Changes to a minibinder against an S4 domain protein

The starting design was a 68-residue minibinder that lay with its second and third helices against an RNA-binding S4 domain-containing protein from Heyndrickxia.

Target sequence: MNVLDLSWNLVEQSMEKVITRYCKNCGKTVEFKDSLIRRHNSNGKNIYRYAIFKCPKDHTWNQKLSIYKAYTEHAKVREELIAIENDNKYSLQIESLREQGYTQIRIKINQAYGAVRLDKMLAESLKGWSRTEIVKKIKNNEIQVNDKVCKPSQKLIKSDNITVIIT

Starting binder sequence: QEINFSFDVENISPEEVAEIRDQMIEFAEENFKDLFDEILREYFEEIEDGEDLAFALEILIELQERAQ

The two are predicted to dock like this:
């Protein structure tokens, strides 16, 4: 058994795909792309988080992501901004790891900022596996969180330990 | 064979989620019989919100690409 041990910091990202919407400023339907800019507004009790999408001419559309209680979640929003500045998008080539003799990957979540889904995170990080394959492996217990059966949509938190069988 | 689902991930009612979920399952069963197995059907049956729908939509797109 040859295990690759990793430690990752996770930051919630909006869907990184093009959304087709009418842009009033362009006067037509155009493609908006996630700019990866996040906006935080507060009304004293709640913090609203938005993903800012931009059309080809840089006009904006704000997709609402989440609402937090101001005091209980404010530090969490702050930490997410810091994590974004340390930007590390993880990418693992499964076939290359197999060729190196690895049979298993273990990922410890060092920090998790925002609501990060297991299935989405793995689909973005594990190159060579489709979303379909990720879901099937999770439901077949070939991917586990904290050595337990888990749901594909499970949200990841600090100190979670993900085990991925790659044989 | 055209994938045409539209919804607002954050502003969708539980009733609309259920309607779109059932439409996605029916579409997948009709168009991707050999690829849409019981494991994937179970995943789709567990859809509860807009984020689930968004991820499921990406799976439908993958199935369409593999069927071509």
């Amino acid at each position: 058994m040859n295990v690759l041990d990793l430690s990752w910091n996770l930051v919630e990202q909006s869907m990184e795909k093009v959304i087709t919407r009418y842009c009033k400023n362009c006067g037509k339907t155009v493609e908006f792309k996630d700019s990866l800019i996040r906006r935080h507004n507060s009304n004293g009790k709640n913090i609203y988080r938005y993903a800012i999408f931009k059309c080809p001419k840089d006009h904006t559309w704000n997709q609402k992501l989440s609402i937090y209680k101001a005091y209980t979640e404010h530090a969490k929003v702050r930490e997410e901004l810091i994590a974004i500045e340390n930007d590390n998008k993880y990418s693992l080539q499964i076939e290359s790891l197999r060729e190196q003799g690895y049979t298993q990957i273990r990922i410890k979540i060092n920090q998790a900022y925002g609501a990060v889904r297991l299935d989405k995170m793995l689909a973005e990080s594990l190159k060579g596996w489709s979303r379909t394959e990720i879901v099937k492996k999770i439901k077949n217990n070939e991917i586990q969180v904290n050595d337990k059966v888990c749901k594909p949509s499970q949200k990841l938190i600090k100190s979670d330990n993900i085990t991925v069988i790659i044989t | 064979q055209e994938i045409n689902f539209s919804f607002d991930v954050e502003n969708i009612s539980p009733e609309e989620v259920a309607e779109i979920r059932d439409q996605m399952i029916e579409f997948a069963e009709e168009n991707f019989k050999d690829l849409f197995d019981e494991i994937l059907r179970e995943y789709f049956e567990e859809i509860e919100d807009g984020e689930d729908l968004a991820f499921a939509l990406e799976i439908l797109i993958e199935l369409q690409e593999r069927a071509q």

All structures and binding changes described here were computed from modelled interfaces, and none was measured.

The site was rich in basic residues. From binder helix 2, Ile39 and Leu40 packed against the target's Lys136, while Tyr43 hydrogen-bonded to target Arg117 and Asp119. From helix 3, Phe55 lay among the target's Asp119, Lys120, Ala123, Arg131 and Val135, and Glu58, Ile59 and Glu62 lined target Arg131. Salt bridges ran from binder Asp37 to Lys136, Glu42 and Glu46 to Lys139, Glu51 to Lys155, Asp52 to Arg117, and Glu62 to Arg131. Each candidate was made from the template, the best design so far, and compared with it.

1. E10K with L35A left predicted affinity about the same. In the binder's loops, Lys10 reached the target's Leu36, where the glutamate had made no steady contact, and Ala35 gave up the leucine's glancing touch on target Lys136. Both contacts seemed peripheral, and the starting design remained the template.

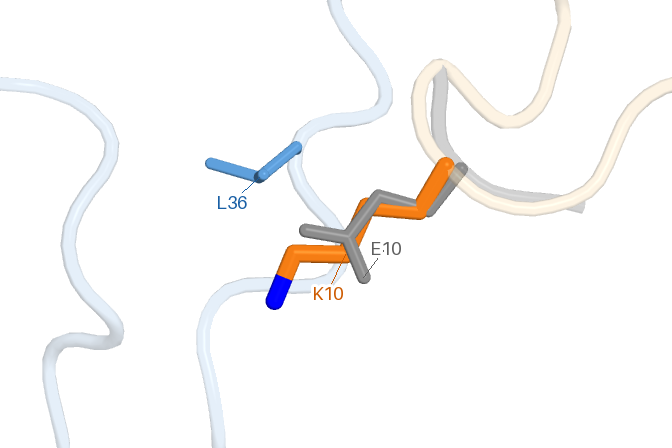
E10K near target Leu36, with the old binder laid onto the new pose; old side chains are gray, new ones orange and target residues blue. Only one of the repeated predictions is pictured each time, with dashes for its possible hydrogen bonds; the text goes by what most predictions agree on, which may be fewer bonds.

2. I59Y and R66Q, both in helix 3, sharply decreased predicted affinity, and the binder could no longer be placed with confidence. Ile59 had packed on the target's Arg131, whereas Arg66 had only grazed target Thr132. A bulky ring at position 59 may have crowded the interface, though the pair was not separated.

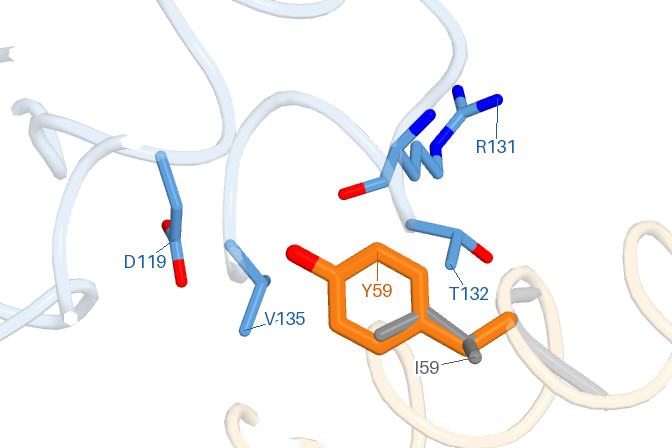
I59Y laid onto the earlier pose, with target Asp119, Arg131, Thr132 and Val135.

3. With Q23E in helix 1 and E38P in helix 2, predicted affinity increased. Neither position held a steady target contact before or after, but the pose shifted, bringing binder Val9 and Glu51 against the target's Met15. Proline can favor the start of a helix, so the effect may have been indirect; the contacts did not settle the cause. This candidate became the template.

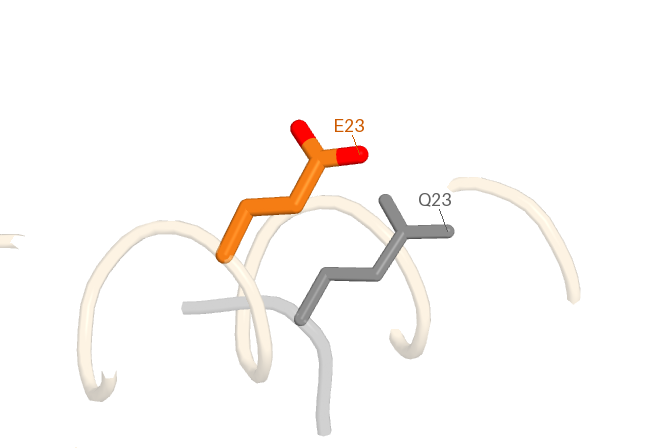
Q23E, with no target residue close enough to be drawn.

4. E26A together with E58G increased predicted affinity. Position 26, in helix 1, stayed clear of the target. In helix 3, Glu58 had packed on target Arg131, which Gly58 hardly reached, and the backbone of binder Ala54 and Phe55 now hydrogen-bonded to that arginine. Removing the side chain plausibly let Arg131 approach the helix, although E58G was not tested alone. The Met15 contacts and binder Glu62's salt bridge to Arg131 were lost. Both changes were carried into the template.

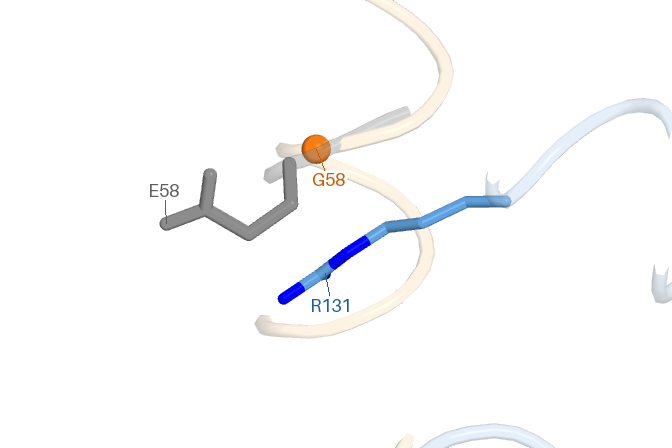
E58G beside target Arg131.

5. Y43M and E51S produced a large decrease in predicted affinity. Tyr43 had hydrogen-bonded to the target's Arg117 and Asp119 and packed on its Val135, Lys139 and Pro152; methionine kept only Val135, and the pose moved. Ser51 hydrogen-bonded to Arg117 in place of the glutamate's packing and removed a like-charge approach to target Glu12. Losing the tyrosine's ring and hydroxyl seemed the likelier cost.

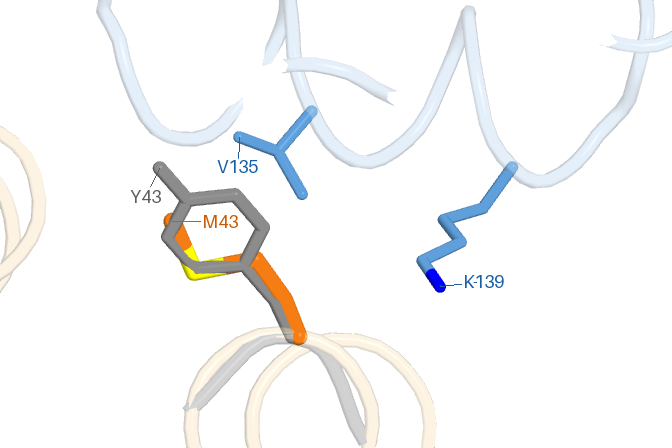
Y43M with target Val135 and Lys139, the old binder laid onto the new pose.

6. After E2P and E29D, predicted affinity was essentially unchanged. These positions, in the opening loop and helix 1, had no steady hold on the target in either form. Binder Arg66 gained packing on target Thr132 without evident benefit, and the template stood.

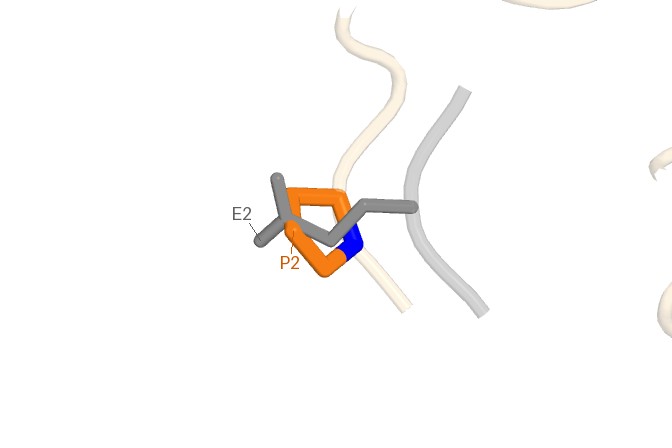
E2P, with no target residue near enough to show.

7. Combining Y43V with F55W decreased predicted affinity steeply. Val43 still packed on the target's Val135 and Lys139, but lost Pro152 and the tyrosine's hydrogen bonds. Trp55 kept most of the phenylalanine's contacts and hydrogen-bonded to target Asp119, while losing Val135. Binder Ala54 also lost its backbone bond to Arg131, and a new salt bridge from binder Glu48 to Lys151 did not compensate. Removing Tyr43 could account for the drop, leaving tryptophan's own effect uncertain.

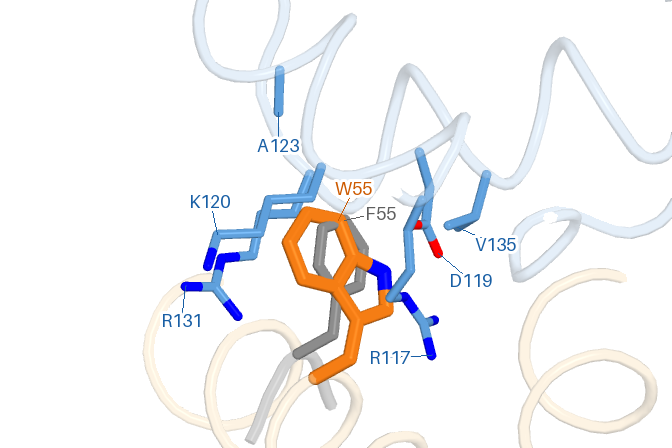
F55W among target Arg117, Asp119, Lys120, Ala123, Arg131 and Val135.

8. The loop changes D37Y and D49K brought a large decrease in predicted affinity. Asp37's salt bridge to target Lys136 gave way to a faint tyrosine contact, and binder Leu40 came off the same lysine. Asp49 had just brushed target Arg117, whereas Lys49 put a positive charge near target Lys155. Both changes removed an acid facing a basic surface, which probably outweighed binder Glu51's new salt bridge to Arg117.

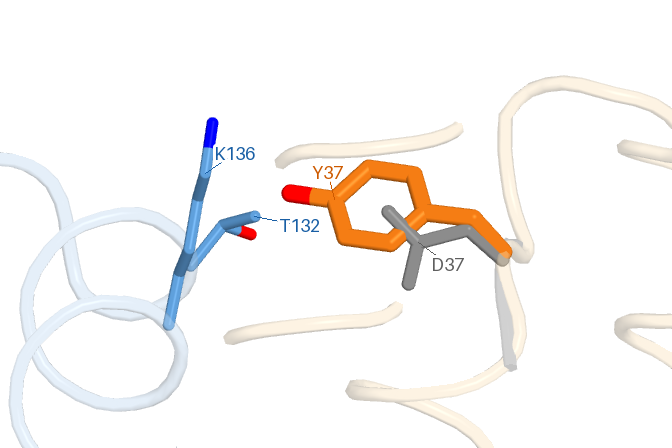
D37Y near target Thr132 and Lys136.

9. When I39P and E46K were made in helix 2, predicted affinity decreased greatly. Pro39 packed on the target's Lys136 and Lys139 as isoleucine had, but Lys46 lost the glutamate's salt bridge to Lys139. The pose shifted, costing binder Leu40's packing on Lys136 and the backbone bonds to target Arg131, although binder Glu62 regained its salt bridge. Charge reversal, helix distortion by proline, or both could have been responsible.

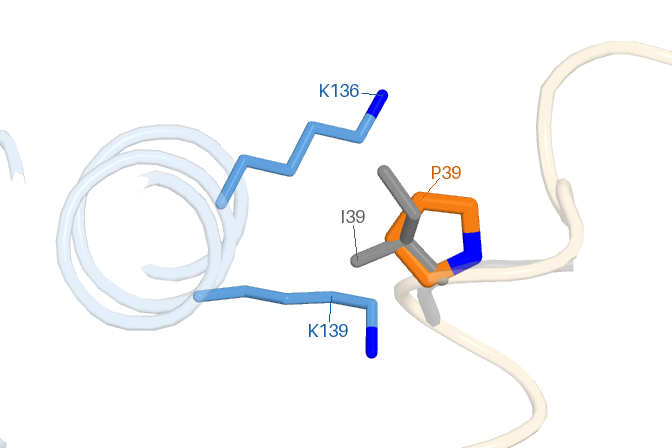
I39P against target Lys136 and Lys139, the old binder laid onto the new pose.

10. I39T plus R66A made little difference to predicted affinity. Threonine, branched like isoleucine, preserved the packing on target Lys136 and Lys139. Ala66 dropped the salt bridge that Arg66 made to target Glu133 in this template, suggesting that the pairing was dispensable. Neither change was kept.

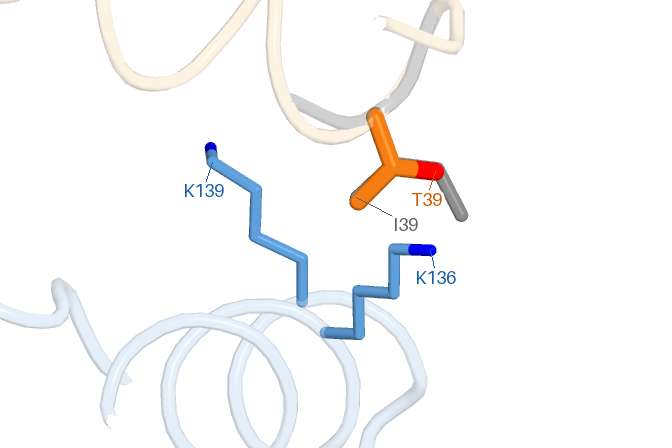
I39T beside target Lys136 and Lys139, the old binder laid onto the new pose.

11. With D49E and R66K, predicted affinity held about level. The longer Glu49 formed salt bridges to the target's Arg117 and Lys155, while Lys66 lost the bridge to target Glu133 and only skimmed Thr132. Exposed ion pairs often gain little over contact with water, which may explain the flat result. The template was retained.

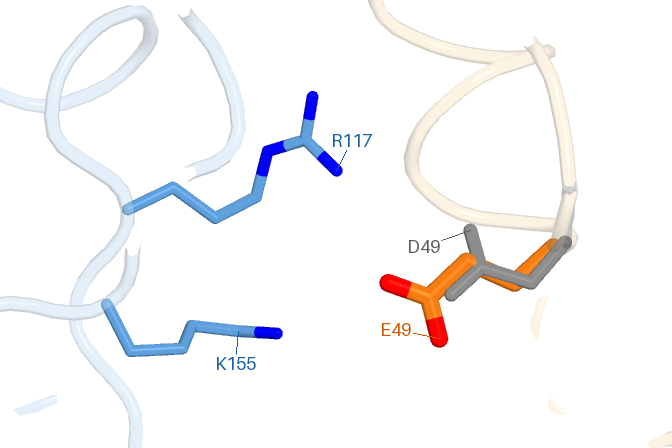
D49E with target Arg117 and Lys155.

12. E42Q paired with E62R decreased predicted affinity drastically, leaving no reliable pose. Glu42 had packed on target Lys139 and formed a salt bridge with it. Glu62 had packed on target Ser130 and Arg131 and hydrogen-bonded to Thr132 and to the backbone of Arg131 and Thr132. A carboxylate suits backbone amides at the start of a helix; arginine presumably could not replace it, and may have repelled Arg131.

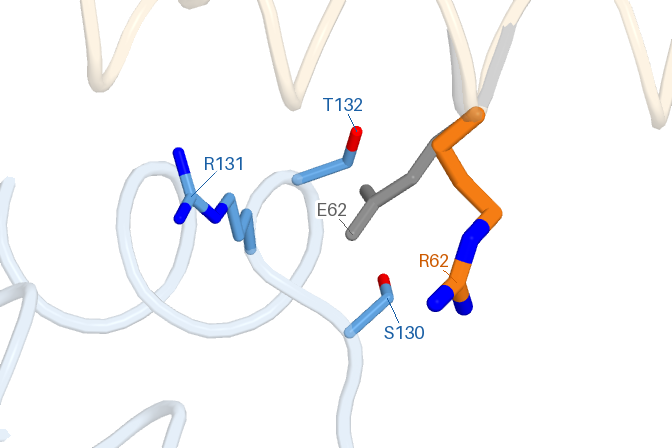
E62R laid onto the earlier pose, with target Ser130, Arg131 and Thr132.

13. Y43R and E62A caused a severe decrease in predicted affinity, with no dependable placement of the binder. Arginine would bring positive charge to the tyrosine's site between target Arg117 and Lys139, and alanine could not make Glu62's hydrogen bonds. This hinted that an unwelcome charge was not the only problem at position 62, though the tyrosine's loss alone might have sufficed.

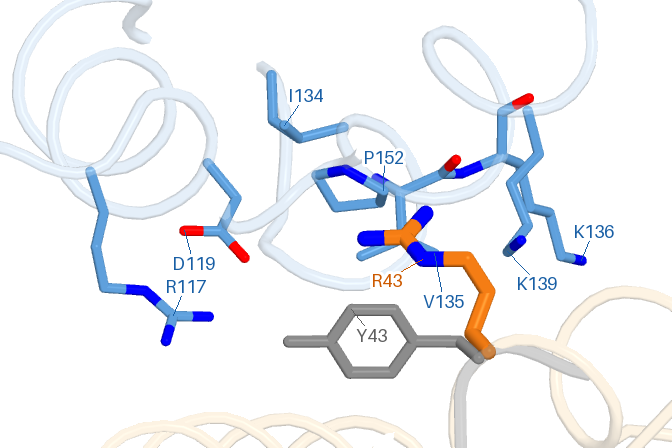
Y43R laid onto the earlier pose, with target residues including Arg117, Asp119, Val135, Lys139 and Pro152.

14. V9E and D22E yielded no appreciable change in predicted affinity. The pose shifted, and the previously free loop position 9 came lightly against the target's Arg38 and His40. Position 22, in helix 1, remained out of contact. The template stayed as it was.

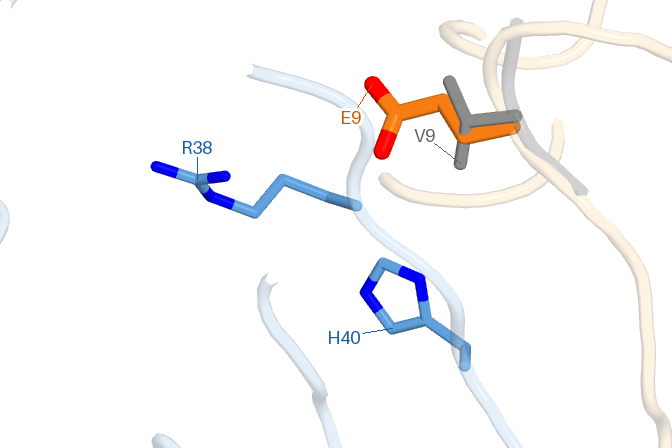
V9E near target Arg38 and His40, the old binder laid onto the new pose.

15. For D37T with I59N, predicted affinity decreased by a wide margin. Thr37 scarcely reached target Lys136, forfeiting the salt bridge. Asn59 kept the packing on target Arg131 and added packing and a hydrogen bond to Thr132, at its backbone. Binder Leu40, Leu63 and Arg66 also gained contacts, but Tyr43 lost its bond to target Arg117 and Ala54 its bond to Arg131. The missing acid, or a polar group in a packing position, may have outweighed the additions.

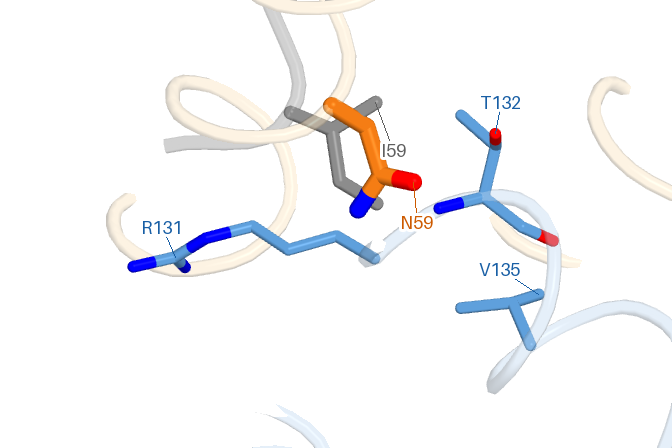
I59N with target Arg131, Thr132 and Val135.

16. D49W and A54W decreased predicted affinity. Trp49 lost the aspartate's slight touch on target Arg117. Trp54, in helix 3, kept the backbone bond to target Arg131 and added packing on it and Lys120, while binder Val9 met target Met15. The contacts did not readily explain the decline, though lost negative charge or excess bulk may have contributed.

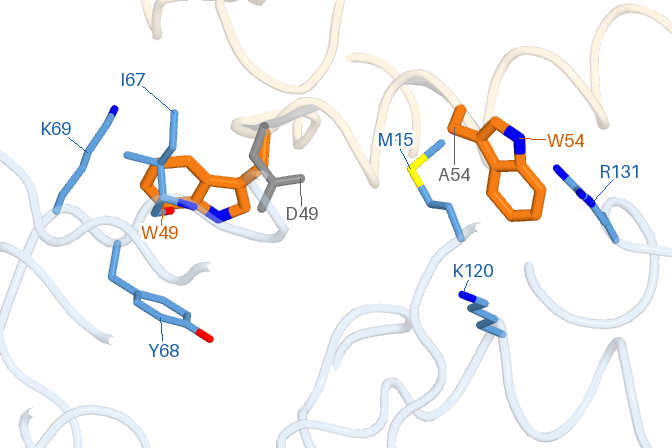
A54W and D49W with target residues including Lys120 and Arg131, the old binder laid onto the new pose.

The best design was candidate 4, carrying Q23E, E26A, E38P and E58G. It had a confidently modelled interface and higher predicted affinity than the start.

Final binder sequence: QEINFSFDVENISPEEVAEIRDEMIAFAEENFKDLFDPILREYFEEIEDGEDLAFALGILIELQERAQ

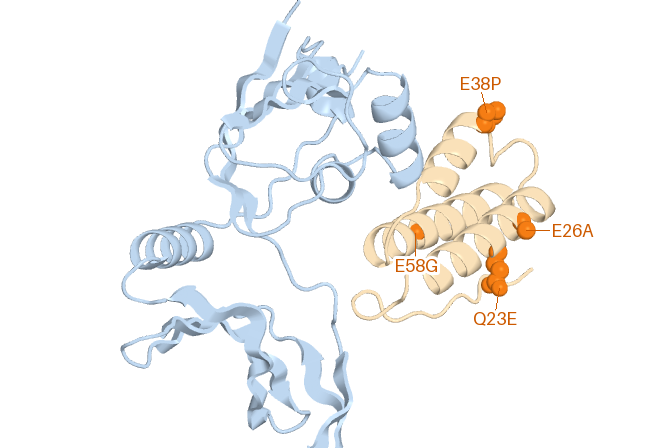
The final complex, with the target pale blue, the binder pale orange and side chains differing from the start as orange spheres.

Since the changes came in pairs, the preferences at single positions remained inferences. The predictions favored a binder with Tyr43 spanning target Arg117, Asp119 and Val135, and Glu62 bonding to the backbone of target Arg131 and Thr132. Phe55 and Ile59 supplied hydrophobic packing along Arg131, and glycine at 58 appeared to leave that arginine room to reach the binder's backbone. Around this core, the predictions favored acids at binder positions 37, 42, 46 and 49, facing the target's lysines and arginines. Position 39 tolerated isoleucine or threonine, and position 66 seemed permissive. The predictions argued against replacing Tyr43 or Glu62, against positive charge facing the basic surface, and, less clearly, against proline at 39, asparagine at 59 and larger rings at 54 or 59.